A loop phenylalanine, preceded by a tryptophan and an aspartate, was the landmark of this site on a DUF4065 domain-containing protein from Lachnospiraceae. A 63-residue minibinder gathered its third helix and tail around that ring, while its second helix lay against the target's helices. Nothing here was measured: all structures and outcomes were computed.

Target sequence: MYSALDVSKYIIKRCNETGYTISNLKLQKILYFVQAEFLVCTGRVCFPENIQAWDFGPVVPEVYHRYKVYGSANIPYVRMGCGVRISSRDRELMNGIIDECSQYSASRLVEITHNQDPWRNAYRPYMDNVITPESIKRYFGEE

Starting binder: MRLDAADLTRLERLLRRARSSGQSVAAIIRILADAPGSSRRLAELDAKIKLRLKNNGFDFRRR

Predicted starting complex, target first:
């Protein structure tokens, strides 16, 4: 389990190293899908912070506030903190999501999340309802 | 609502098929992103996001 801020630093680092663009809005969608991948593949969350249903899809508020200064612009390279270790297996899970989401615009990813039950069932105007790990796992992992 | 009911039913069928074959979340994203009939709604959404950023000083939260 990693903090959402550390996962975000990893996502931004990989995007900048591989030539993918990464904005705050796109980062939030990638975090949501990374969480979904971990829930499906490992049965556990990648990060413990809540994901909330906002107007433009799922958001991790702490991460949103850290990077909102960049607006819609590309987030520049960030250094990983000392002592932060993401296992090679967990990096493979994250990379699969990062690489796939990087094929699409932030707006496209927002549209996708708007048409999925986890966001649709949690979202109410003017509220910050939580998109629970259980709702994410139910949508992506069920047979 | 971003998609109409027929499009949502089609997407739900594709998702069920992907889940039953054990496809990853990345594969599911690809299937959902390739679904037809969304390009007009995507342009409208993109314009709405740009307007929100212009009016709210880069704030996605809500108006």

All mutations were made in the binder, each design building on the baseline, the best sequence up to that point.

## Design 1: F58L/F60V

In the binder's tail, F58 rested on target G71, and F60 on target L25, F56 and Y64. Engineered into the baseline, F58L/F60V was predicted to loosen binding. The variant could not be placed reliably on the target. Trading flat rings for smaller aliphatic groups may have left the tail poorly anchored, though neither mutation could be singled out.

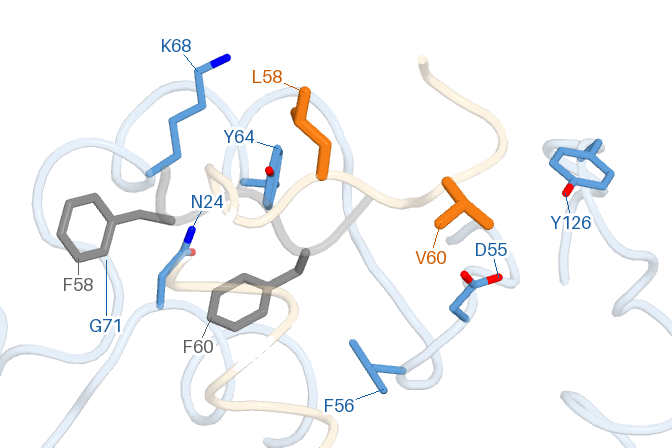
F58L/F60V laid onto the earlier pose near target F56, Y64 and G71, with old side chains gray, new ones orange and target residues blue. Throughout, dashed lines are the polar contacts of just the one model drawn; only those that persist from model to model count as bonds in the text.

## Design 2: R52K/R62K

R52, in helix 3, formed a salt bridge with target D55 and leaned on F56. In the tail, R62 touched target Y126, hydrogen-bonded to the M127 backbone and paired with D128. The predicted bottom line on R52K/R62K was poorer binding, with no dependable pose. Lysine keeps the charge, so arginine's longer reach or flat, multiply bonding guanidinium probably mattered at one or both positions.

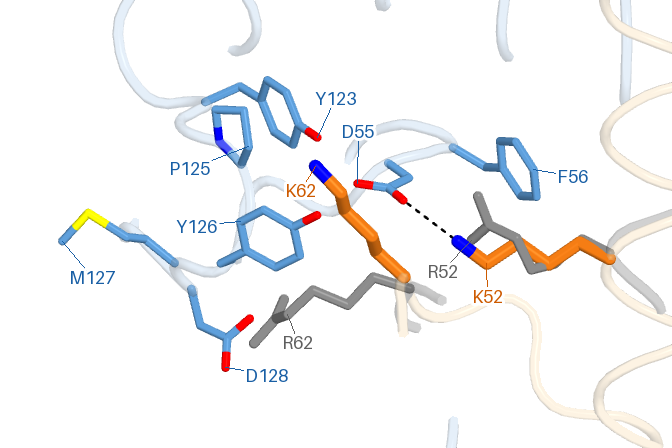
R52K/R62K with target D55, F56, Y126, M127 and D128.

## Design 3: I28V/L32H

In helix 2, I28 touched target F140, while L32 touched target I112 and made a backbone hydrogen bond to R108. Given I28V/L32H, the variant was expected to surpass the baseline in binding, and it became the new baseline.

V28 still reached F140. H32 kept the I112 contact, added target N115 and Q116, and hydrogen-bonded to Q116 and Y139. An imidazole plausibly suited this partly polar patch because it can both pack and bond, but the gain belonged to the pair.

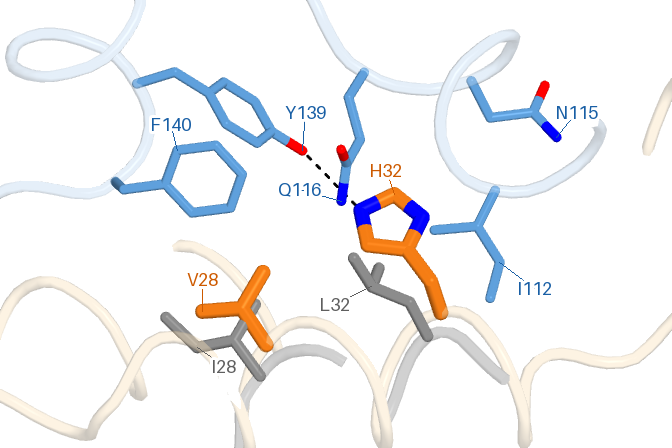
I28V/L32H with target I112, N115, Q116, Y139 and F140.

## Design 4: A26V

A26, in helix 2, sat against target E100. With A26V, predicted binding dropped sharply, and the binder's placement became uncertain. The likely explanation was a close approach to the target that accommodated a methyl group better than a larger side chain.

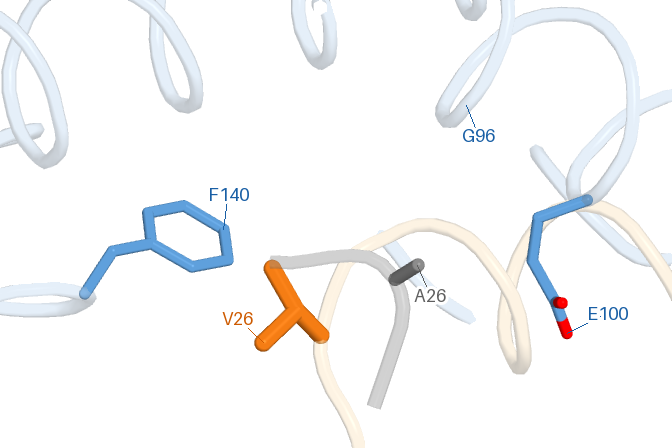
A26V laid onto the earlier pose beside target G96, E100 and F140.

## Design 5: M1F

The binder's N-terminal methionine lay against target E111. Introduced into the baseline, M1F loosened modelled binding considerably. The ring only grazed target E111, H114 and N115, and binder V25, H32 and L53 lost contacts elsewhere. A rigid aromatic group may have fitted this polar surface less well than flexible methionine.

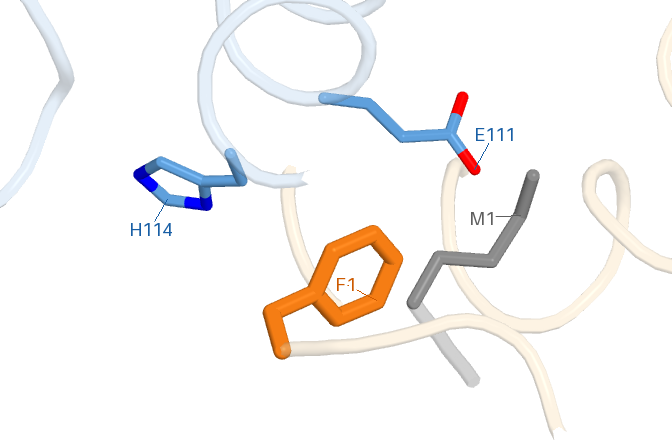
M1F near target E111 and H114, with the old binder laid onto the new pose.

## Design 6: F58M

This design returned to F58, the tail residue resting on target G71. For F58M, the computed verdict was essentially unchanged binding, and the baseline was kept. Methionine still covered G71. Binder F60 regained a contact with target F56, while R62 lost its salt bridge to target D128. An aromatic ring therefore seemed dispensable at position 58, at least with a long nonpolar replacement.

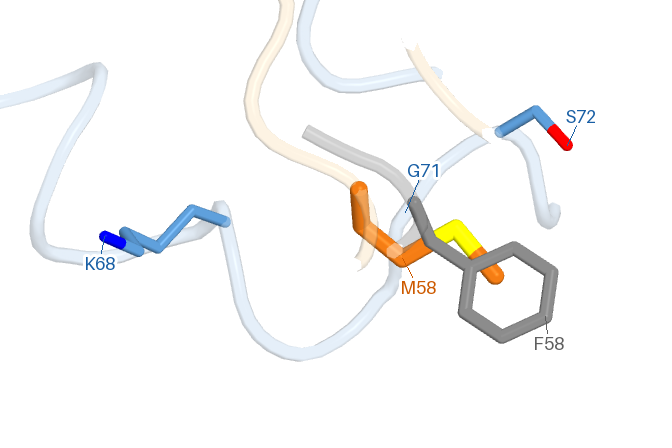
F58M with target K68, G71 and S72.

## Design 7: S21D/I49M

S21, in helix 1, only brushed target E142, whereas I49, in helix 3, nestled among target L25, F56, S107 and V110. Given S21D/I49M, the variant was expected to fall far short of the baseline. No trustworthy pose emerged. Methionine may have fitted the hollow poorly, or aspartate may have been repelled by E142; the design could not distinguish these causes.

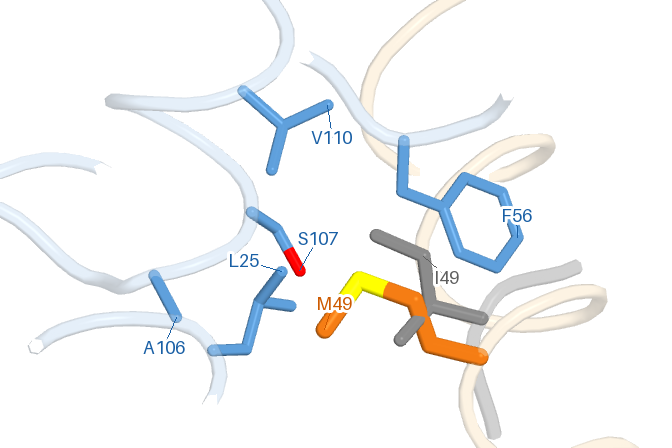
I49M with target L25, F56, S107 and V110.

## Design 8: H32Q/I49V

H32 touched target I112, N115 and Q116 and bonded to Q116 and Y139, while I49 occupied its hollow beside target F56. With H32Q/I49V, modelled binding fell.

Glutamine bonded to Q116 and the I112 backbone but gave up N115 and Y139. Valine retained target L25 and F56 but no longer reached S107 or V110. Binder E12 also came near the like-charged target D117. The thinner contacts at either mutated position could have accounted for the decline.

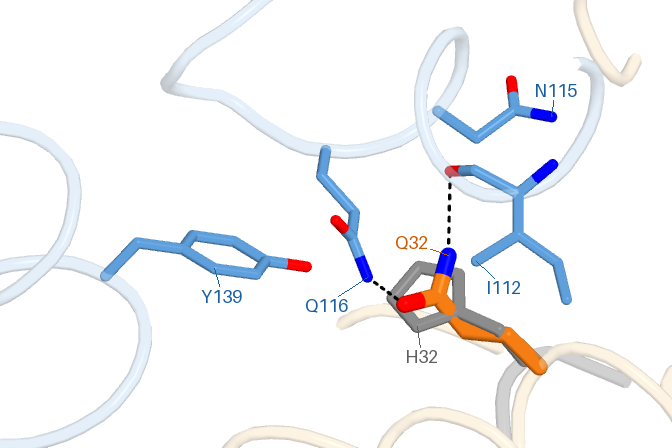
H32Q with target I112, N115, Q116 and Y139.

## Design 9: D46H/R63I

D46, in helix 3, touched and hydrogen-bonded to target S107; the terminal R63 skimmed target Y126. Built into the baseline, D46H/R63I was predicted to weaken binding greatly, leaving no reliable pose. Replacing a compact hydrogen-bond acceptor with a bulkier ring at position 46 was a plausible cause, although R63I could have contributed.

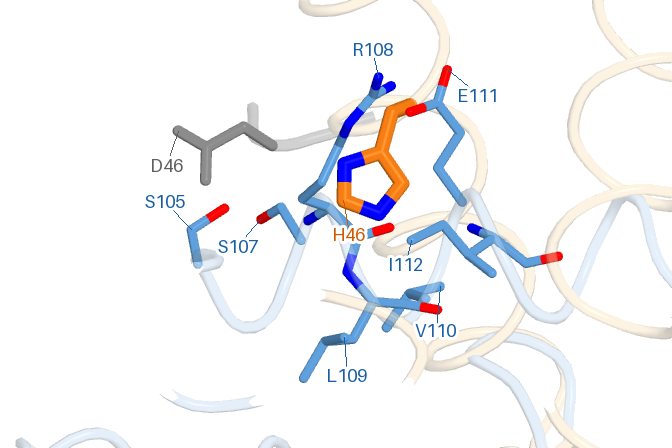
D46H laid onto the earlier pose near target S107, R108 and E111.

## Design 10: G37E

G37, near the start of helix 3, had no stable contact with the target. The predicted result of G37E was greatly improved binding, and this design became the baseline.

The glutamate made no lasting contact either. Elsewhere, binder M1 gained a backbone hydrogen bond to target H114 and R19 bonded to target Y139, while H32 lost its Y139 bond and L45 left target F56. These exchanges did not clearly explain the gain. Glutamate may have steadied the helix, since it is more helix-favoring than glycine and its charge suits a helix's N-terminal end.

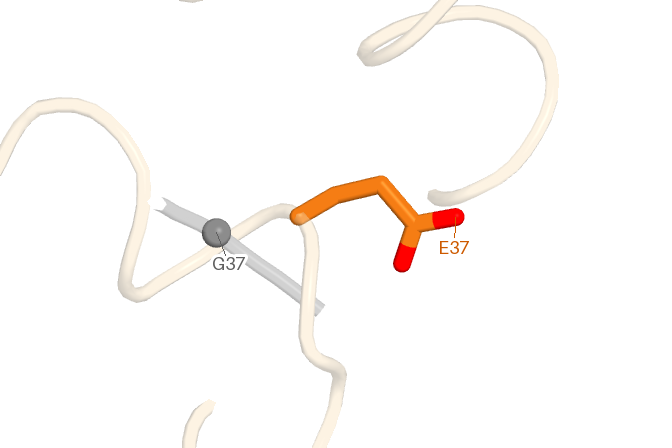
G37E, with no target residue close enough to be drawn.

## Design 11: S21K

In the new baseline, S21 of helix 1 made no persistent target contact. Given S21K, the variant was expected to bind less well than the baseline. Lysine found no steady partner either, so the contacts left the loss unexplained.

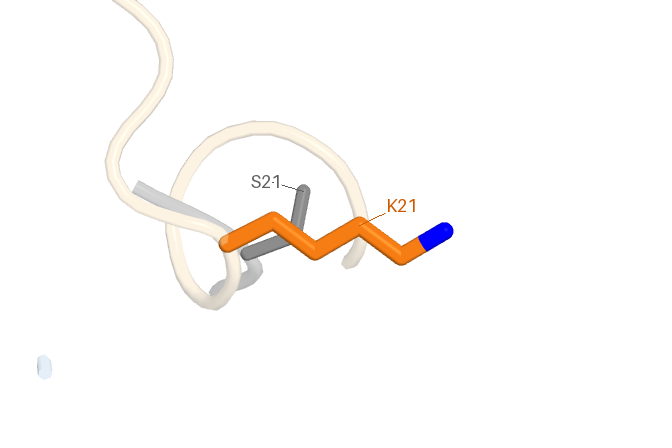
S21K, with no target residue near enough to be shown.

## Design 12: A26R

The methyl group of binder A26 still lay against target E100. With A26R, computed binding declined steeply. Arginine touched target G96, I97 and E100 without forming a salt bridge, and binder D59 and R61 lost their packing against target Y64. As with valine, extra bulk here probably disturbed the way the binder sat.

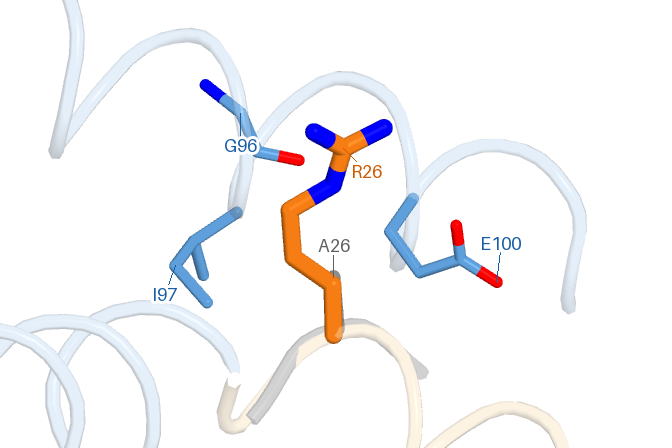
A26R with target G96, I97 and E100.

## Design 13: A35V/L45V

A35, in the loop before helix 3, had no regular target partner; L45, within that helix, lay against target V110 and E111. Engineered into the baseline, A35V/L45V loosened predicted binding markedly.

V35 stayed clear of the target, and V45 kept leucine's partners while adding target S107. However, binder M1, R19 and H32 lost hydrogen bonds to target H114, Y139 and Q116, respectively. Either β-branched valine might have altered the backbone enough to shift these distant contacts.

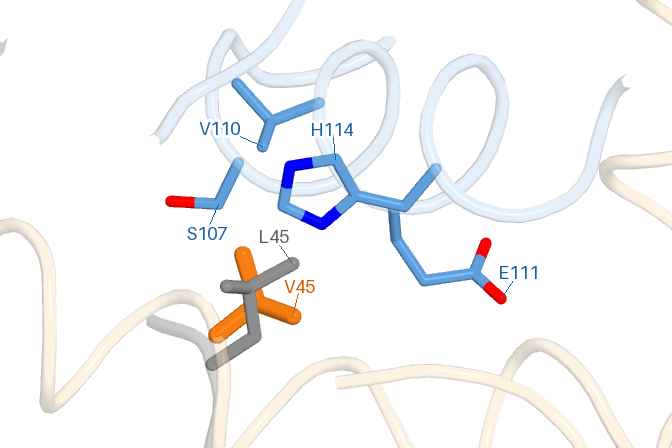
L45V with target S107, V110, E111 and H114.

## Design 14: A26R/L45V

This design combined mutations at A26, facing target E100, and L45, facing target V110 and E111. The bottom line on A26R/L45V was much poorer predicted binding. Both new residues made the same contacts as in their earlier designs, while binder M1 lost its bond to target H114, and D59 lost its Y64 packing and K68 salt bridge. A26R alone had been enough for a large drop, so the effect of L45V remained unresolved.

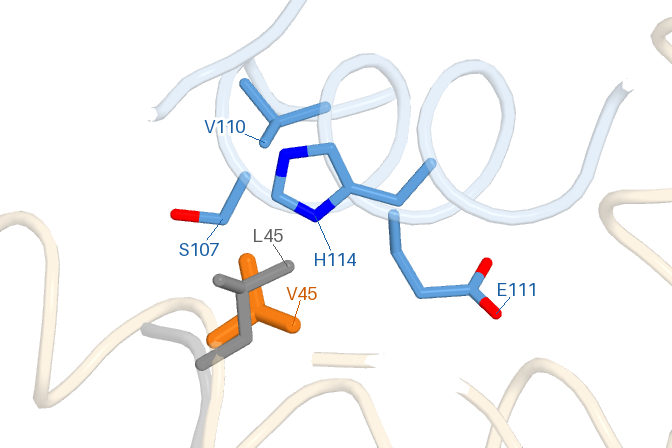
L45V, from the A26R/L45V design, with target S107, V110, E111 and H114.

## Design 15: S20K

S20, in helix 1, had no consistent contact with the target. Given S20K, binding was expected to fall short of the baseline. Lysine came only fleetingly near target E142, and binder A33 lost its backbone hydrogen bond to target R108. A nearby opposite charge apparently offered little without a settled salt bridge.

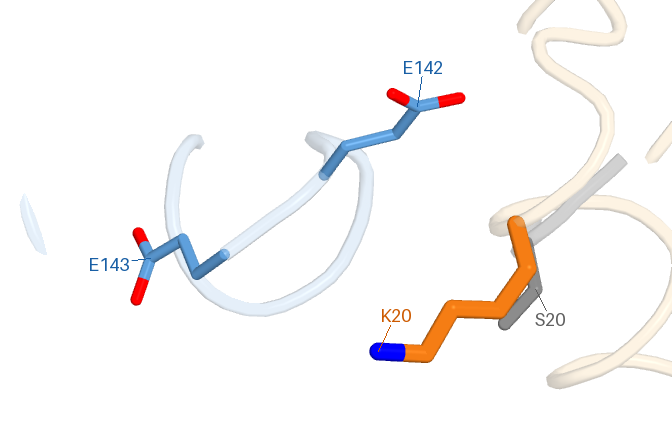
S20K near target E142 and E143.

## Design 16: P36L

P36, at the start of helix 3, made no steady target contact. With P36L, predicted binding dropped substantially. Leucine reached target E111 and I112, binder E37 paired with target R108, and H32 regained target Y139, but binder M1 and R19 lost their bonds to target H114 and Y139. Proline's ring restricts the backbone and suits a helix's first turn, so it may have contributed more through shape than leucine could through contact.

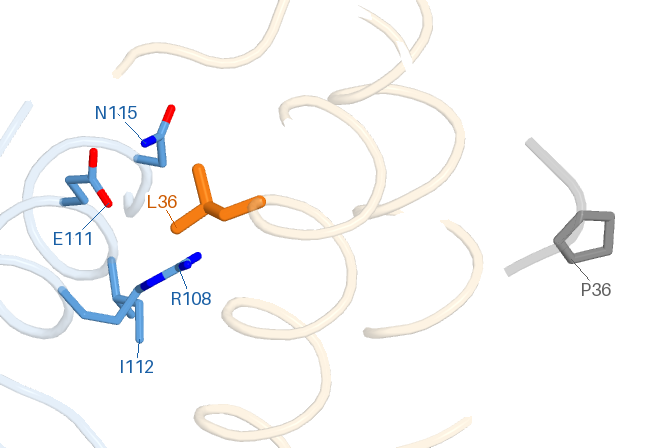
P36L near target R108, E111 and I112, with the old binder laid onto the new pose.

## The binder and its site

The best design was design 10, carrying I28V/L32H/G37E. It had a confidently modelled interface and was predicted to bind far better than the starting binder.

Final binder: MRLDAADLTRLERLLRRARSSGQSVAAVIRIHADAPESSRRLAELDAKIKLRLKNNGFDFRRR

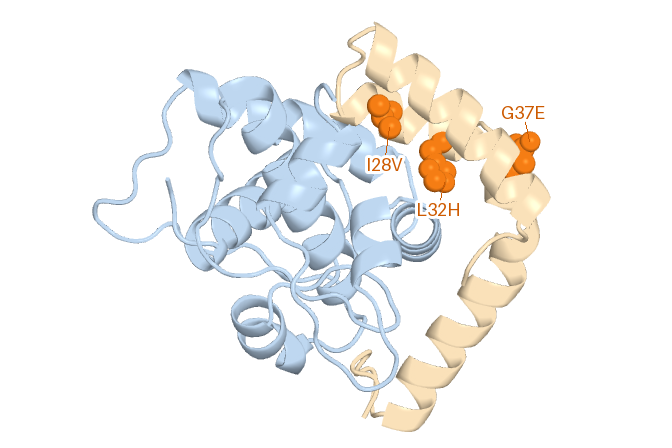
The final complex, with the target pale blue, the binder pale orange and the I28V/L32H/G37E side chains as orange spheres.

The predictions favored a nonpolar face on binder helix 2, with V25, V28 and I29 covering target I97, F140 and F33. They also favored a small alanine at 26 and, paired with V28, a histidine at 32 beside target I112 and Q116. Helix 3 did best when it began with P36 and E37, although neither steadily touched the target.

Further along, the favored design kept L45 and I49 against target V110, D46 bonded to target S107, aromatic F60 against target L25 and Y64, and arginines at 52 and 62 beside target D55. These positions were changed only in double mutations, so their individual needs were less certain. Position 58 accepted phenylalanine or methionine.

The predictions argued against bulk at 26, phenylalanine at 1, lysine at 20 or 21, and leucine in place of P36. Added contacts alone were a poor guide: the modelled site favored close fit, well-placed polar groups and, apparently, a binder that held its shape.